Designing a minibinder against a betaproteobacterial cupin domain-containing protein

Target sequence: MSKIVVVKNPSQEKLNELGVSKWAIWEKEVSKFPIDFGSTECAYVLDGEILVTPKGGEPVRIVAGDLVAFHAGLDSQWEVIKPLRKHYSYDFPNGF

Starting binder sequence: NNEEKERYFRIMPTILRHMRMVLREAEEEGKVSPAALRNFTNLARFFLEFARRYMKLMTEDDLERFVRALEKFRDLTERFLAVLASQ

Folding the sequences together gives this model.
């Protein structure tokens, strides 16, 4: 079962329902690093490109316009290919 | 309810680990970039909000693990401020 769920180019209605415009911003330069998630994070990529590889899994490419869930239990290696800017939150409506 | 309490508690150590990642990069560079400041500050604000929610639901049996999380938060913030002061 995938710990990374990507919705490409979600509707503005979906983004409004989630409250994305009120979420915090994360920025990251071109880099590689491990990151784990003990709790689900939802993110909306404003700019950039990353490759996220779950431990023991296949890499997932994520780009601007993607709405992504990084589900609890994910241990991953990130590669920031183009400088990343994203909204993110741990505090969003259920059902994602 | 107990499910919600446990969710709030699980979020806190996730945030602390992400704060530590930002901190370690700043310590290695000897400076806090504008991005690092934004990232760390936003994570700290999330931590405090979820700590507040957890406090409303926790019992005396939960106190020890809560204090340990707060001690980690204090350590990370003190170290982050030290990097800021050194630049």
């Amino acid at each position: 079962m995938s710990k990374i769920v990507v919705v490409k180019n979600p509707s503005q209605e979906k983004l409004n329902e989630l409250g994305v415009s009120k979420w915090a911003i994360w920025e990251k330069e071109v880099s590689k690093f491990p990151i784990d998630f003990g709790s689900t994070e939802c993110a909306y990529v404003l700019d950039g490109e990353i490759l996220v590889t779950p431990k023991g899994g296949e890499p997932v490419r994520i780009v601007a316009g993607d709405l992504v869930a990084f589900h609890a239990g994910l241990d991953s290696q990130w590669e920031v290919i183009k400088p990343l800017r994203k909204h993110y939150s741990y505090d969003f409506p259920n059902g994602f | 309810n107990n499910e919600e309490k446990e969710r709030y508690f699980r979020i806190m150590p996730t945030i602390l680990r992400h704060m530590r990642m930002v901190l370690r990069e700043a310590e290695e560079e000897g400076k806090v970039s504008p991005a690092a400041l934004r990232n760390f500050t936003n994570l700290a604000r999330f931590f405090l909000e979820f700590a507040r929610r957890y406090m409303k639901l926790m019992t005396e049996d939960d106190l020890e693990r809560f204090v340990r999380a707060l001690e980690k938060f204090r350590d990370l913030t003190e170290r982050f401020l030290a990097v800021l002061a050194s630049q």

The site on this cupin protein combines strand residues (A24 to K28, F33, I35 to F37, and Y88) with loop residues (E29, G38, S39, Y90 and D91). It offers aromatic rings, exposed backbone and acidic side chains. The 87-residue binder meets it with helix 1, running from the target's Y90 past D36 to W26, and helix 2, running from the target's E27 past Y88 to D91. The structures here are computed rather than measured, so every effect on binding is a prediction too. All edits are to the binder, and the starting sequence is the first working design.

1. T14N with N39H is predicted to be strongly deleterious. In the working design, T14 on helix 1 hydrogen-bonds to the target backbone at G38 and S39, while N39 on helix 2 rests against target W26 and bonds to the backbone of E27. The edited binder cannot be placed reliably, so its contacts are unknown. Backbone hydrogen bonds demand precise geometry, which either larger replacement might upset.

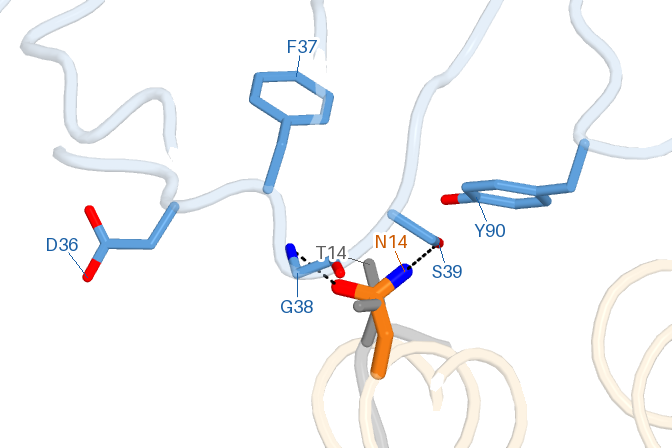
T14N near target G38, S39 and Y90, with the old side chain gray, the new one orange and target residues blue. Throughout, dashed lines are the polar contacts of just the one model drawn; the text counts only contacts that most of the models share.

2. With I11L, R17S and F50V, predicted affinity decreases sharply. On helix 1, L11 keeps contact with target Y90 but not S39, and serine gives up R17's salt bridge to target D36. On helix 2, valine no longer reaches target Y90 and D91 as F50 does. Binder H18 also loses its bond to the D36 backbone. The cost may reflect these losses accumulating across both helices.

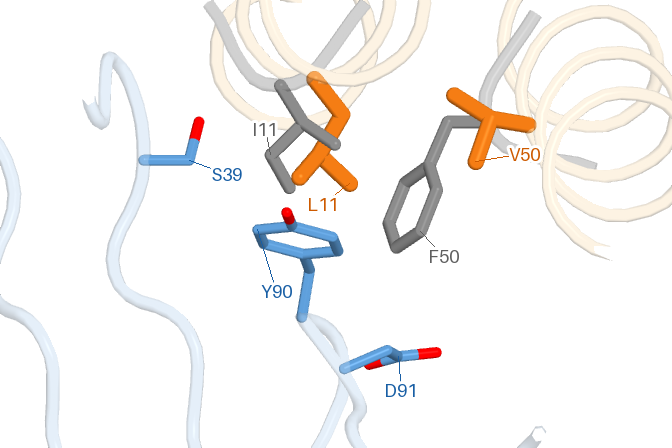
I11L and F50V beside target S39, Y90 and D91.

3. The pair F46M and F50T is predicted to be neutral. F46 on helix 2 lies against target A24, Y88 and S89, whereas the flexible methionine touches Y88 and Y90. T50 makes no lasting contact, and binder R17 lets go of target D36. Binder R7 and Y8 now engage target D91, which may compensate. Neither phenylalanine appears indispensable, but the working design stays unchanged.

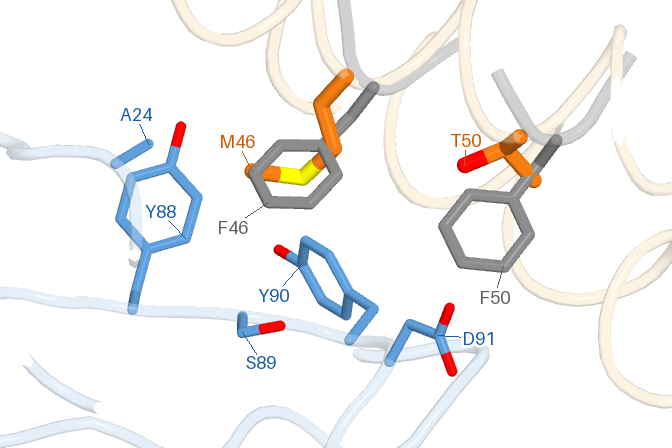
F46M and F50T with target A24, Y88, S89, Y90 and D91.

4. The modelled interface deteriorates markedly with R7Y and R53M. R7 on helix 1 only grazes target Y90, while tyrosine bonds to that residue's backbone and leans on P93. Uncharged M53, however, cannot keep R53's salt bridge from helix 2 to target D91, and binder E49 now sits near that aspartate. Replacing attraction with repulsion plausibly outweighs the tyrosine's gains.

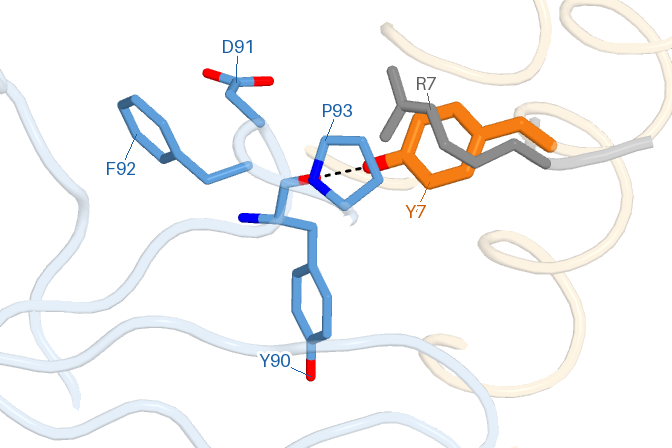
R7Y beside target Y90, D91, F92 and P93.

5. R45H, F46L and K56A, all on helix 2, are together predicted to be beneficial. Positions 45 and 56 make no persistent target contact before or after. L46 retains target Y88 but gives up A24 and S89, and binder R7 gains a salt bridge to target D91 and a hydrogen bond to the Y90 backbone. The smaller leucine may let the helices settle differently, though no edit is tested alone. All three enter the working design.

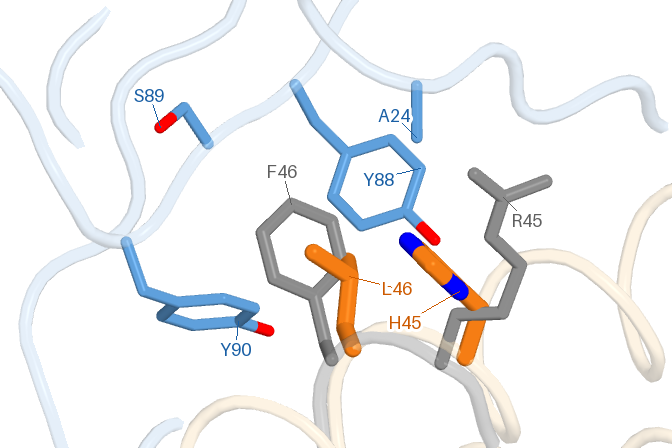
F46L and R45H with target A24, Y88, S89 and Y90.

6. Predicted affinity falls steeply for R17S, N39D and F50I. No dependable binding arrangement emerges, so only the old contacts offer clues: R17 with target D36, N39 with W26 and E27, and F50 with Y90 and D91. Aspartate lacks asparagine's hydrogen-bond donor and would bring negative charge toward target E27. That is a plausible liability, although the other edits could matter as much.

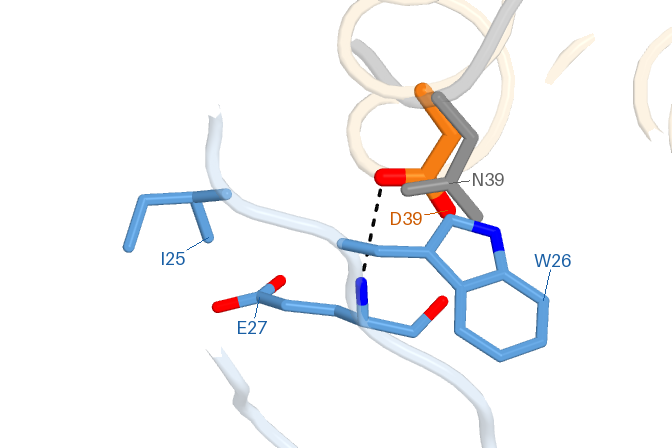
N39D near target I25, W26 and E27.

7. T14S, L46F and E49K make the modelled interface much worse. Lacking threonine's methyl group, S14 keeps the backbone bond to target G38 but loses the one to S39 and the contact with Y90. The restored F46 spreads from target Y88 onto S89 and Y90. K49, on helix 2, forms a new salt bridge to target D91 while binder R7 loses its own. The added contacts apparently do not offset a looser hold by helix 1.

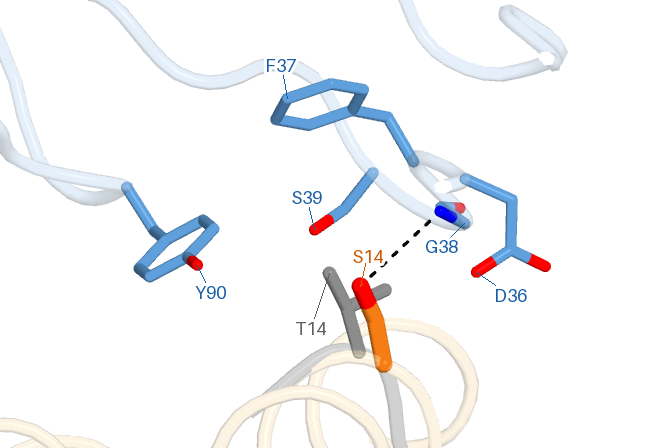
T14S beside target G38, S39 and Y90.

8. Combining R10K and L43T is predicted to be highly deleterious. R10 on helix 1 skims target G38 and S39, and after the edit this position's backbone bonds to S39. On helix 2, threonine replaces L43's packing against target Y88 with a hydrogen bond. A polar group may suit this aromatic surface poorly, but the contacts do not explain so large a decline.

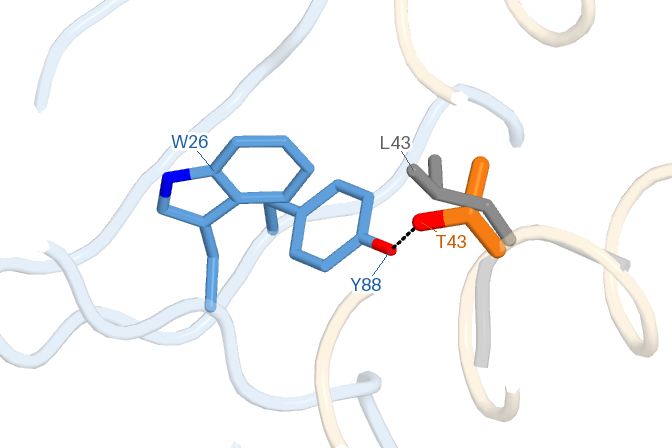
L43T next to target W26 and Y88.

9. R38F and F50P bring a large decrease in predicted affinity. On helix 2, F38 still lies against target I25 and E27 but cannot form arginine's salt bridge to E27. P50 loses contact with target Y90 and D91, and proline tends to distort a helix. A wider disturbance seems likely, since helix 1 also loses links to target D36, G38 and Y90.

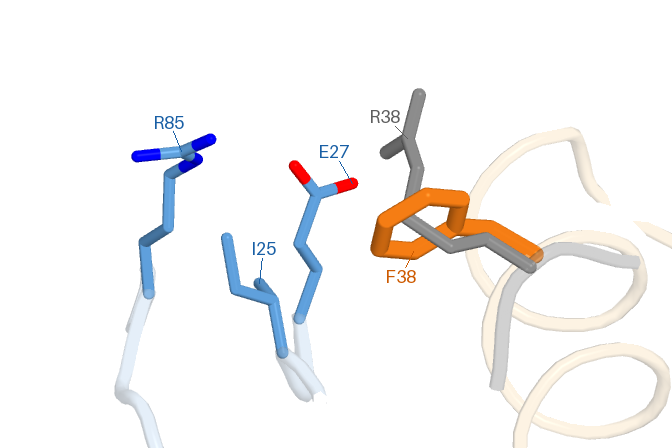
R38F with target I25, E27 and R85.

10. The modelled interface deteriorates substantially under T14V and V22I. Position 22 on helix 1 only brushes target W26 with either residue. Valine matches threonine's shape and touches target G38, S39 and Y90, but has no hydroxyl for the backbone hydrogen bonds. Binder R17 and H18 also lose their polar links to target D36, and R7 its bond to Y90. This suggests that the hydroxyl helps position the whole helix.

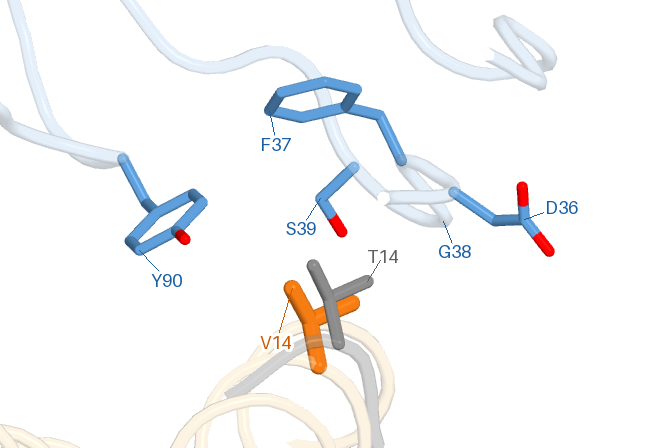
T14V against target G38, S39 and Y90.

11. For R10M, H18G and A35F, predicted affinity decreases. H18 on helix 1 contacts target I35 and F37 and hydrogen-bonds to Y90 and the D36 backbone. Glycine does none of this, and binder R17 loses its salt bridge too. M10 bonds through its backbone to target S39, and on helix 2, F35 covers target E27, K28 and E29, where alanine hardly touches E27. These peripheral gains probably cannot repay emptying a central position.

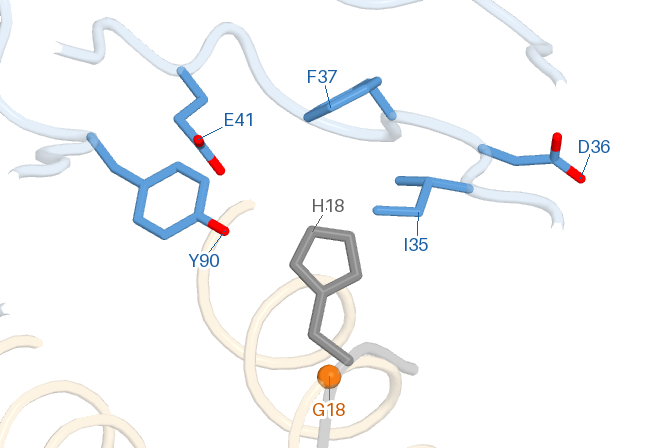
H18G with target I35, D36, F37 and Y90.

12. With I11T and H18R, the modelled interface improves. T11 preserves isoleucine's packing on target Y90 and adds a hydrogen bond to S39, suiting a spot between a ring and a polar side chain. R18 keeps target I35 and the D36 backbone bond but gives up F37 and Y90. Its positive charge may suit the acidic surroundings. Their separate contributions are unknown, and both join the working design.

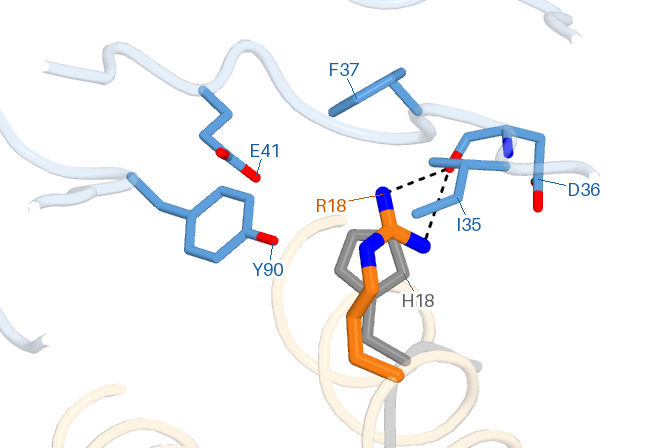
H18R beside target I35, D36, F37, E41 and Y90.

13. V22E, L43A and E49K leave predicted affinity essentially unchanged. Where valine grazes target W26, E22 hydrogen-bonds to it and pairs with K28. K49 gains a salt bridge to target D91, while A43 retains little of leucine's contact with Y88. Binder R18 trades the target's D36 backbone for a salt bridge to E41. Gains and losses may cancel, and these edits are not carried forward.

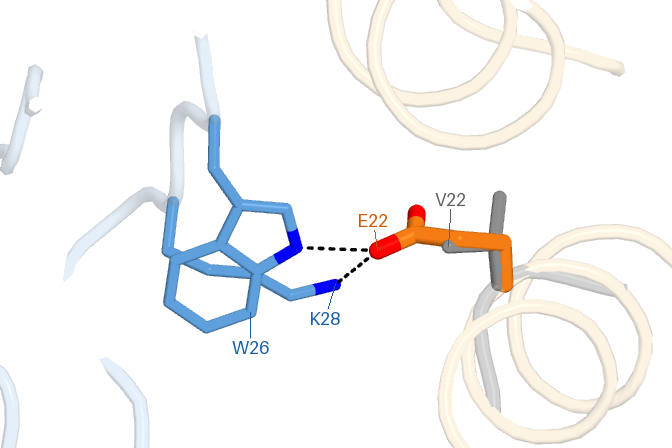
V22E near target W26 and K28.

14. R17Y, M21L and A35Y are predicted to be severely deleterious. Y17 stays against target D36 but exchanges the salt bridge for a backbone hydrogen bond. On helix 1, branched L21 touches target I35 instead of the W26 and F33 rings that methionine reaches. Y35 extends over target E27, K28 and E29. Binder R7, T11 and T14 lose bonds to target Y90, S39 and G38 respectively, suggesting that helix 1 shifts despite making some new contacts.

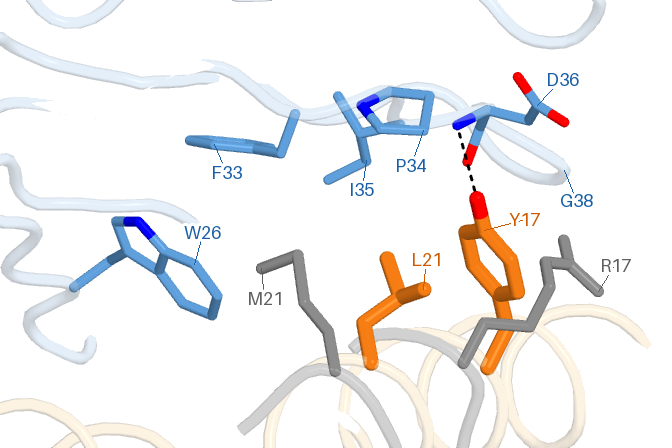
R17Y and M21L with target W26, F33, I35 and D36.

15. Predicted affinity drops greatly with T11R and T14S. R11 still lies on target Y90 but bonds to its backbone instead of to S39. Binder R7 loses that same backbone bond and its salt bridge to D91, so the arginines may compete. S14 bonds to target S39 but loses G38 and Y90, again suggesting that a hydroxyl alone cannot stand in for threonine.

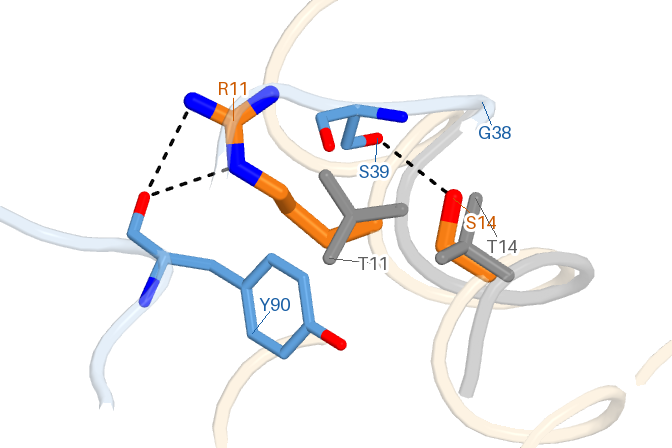
T14S and T11R beside target G38, S39 and Y90.

16. I15Y, N42E and R53K cause a major deterioration of the modelled interface. Y15 on helix 1 contacts target Y90, as isoleucine does. On helix 2, E42 still touches target A24 but loses asparagine's bond to the I25 backbone, and K53, though positive, does not hold target D91. Binder T14 and R7 also lose their backbone bonds to the target, perhaps because the bulkier tyrosine displaces helix 1.

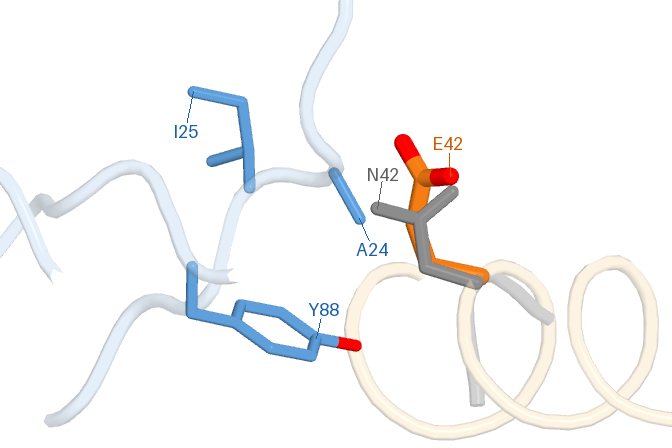
N42E with target A24, I25 and Y88.

17. The combination of R7A, T11D and E29V is predicted to be very deleterious. A7 abandons the target's Y90 backbone and D91. D11 keeps the hydrogen bond to target S39 but no longer packs on Y90, and binder T14 loses its bonds to the G38 and S39 backbone. V29 on helix 1 removes a like-charge approach to the target's own E29, but any relief seems too small to cover these losses.

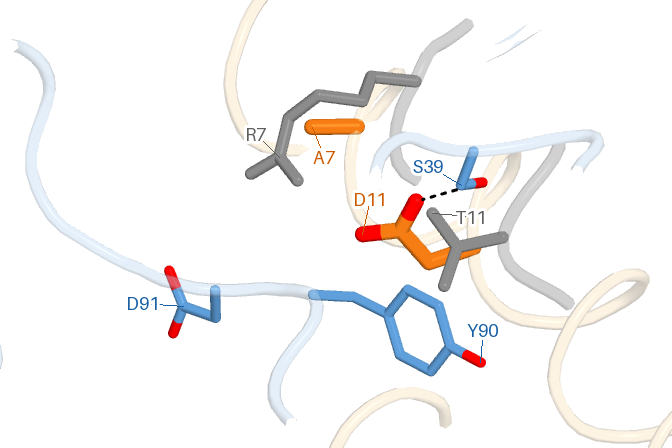
T11D and R7A near target S39, Y90 and D91.

The best design overall is design 12, which carries I11T, H18R, R45H, F46L and K56A. Its interface is modelled with confidence, and its predicted affinity exceeds that of the starting binder.

Final binder sequence: NNEEKERYFRTMPTILRRMRMVLREAEEEGKVSPAALRNFTNLAHLFLEFARRYMALMTEDDLERFVRALEKFRDLTERFLAVLASQ

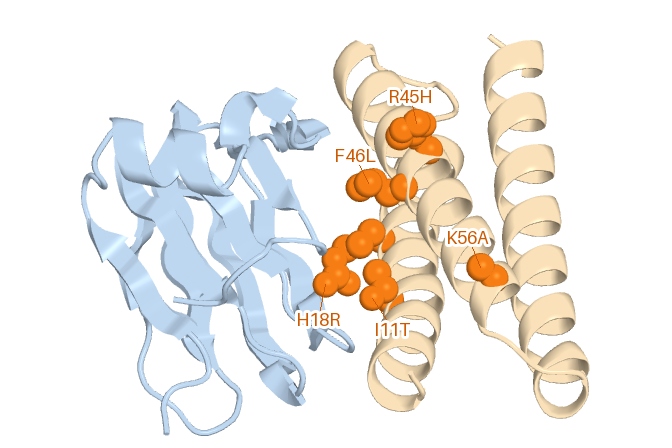
The final complex, with the target pale blue, the binder pale orange and side chains that differ from the start as orange spheres.

Because the edits come in groups, preferences at single positions remain inferences. On helix 1, the predictions favor threonine at 14, bonding to the target's G38 and S39 backbone while touching Y90, and another threonine at 11, spanning S39 and Y90. Binder I15 adds nonpolar packing on target Y90, R18 reaches I35 and the D36 backbone, and M21 meets W26 and F33.

On helix 2, the predictions favor asparagines at 39 and 42 for the target's E27 and I25 backbone, leucines at 43 and 46 against Y88, and F50 on Y90. This packing has some latitude, since neutral designs include A43, or M46 with T50. Arginines suit the target's acids, with binder R7 and R53 at D91, R17 at D36 and R38 at E27.

The models argue against replacing the binder's T14, removing those arginines, introducing acids at 11, 39 or 42, or placing glycine at 18 or proline at 50. Extra aromatic contact or a new salt bridge does not by itself raise predicted affinity, particularly when existing hydrogen bonds to the target's backbone are lost.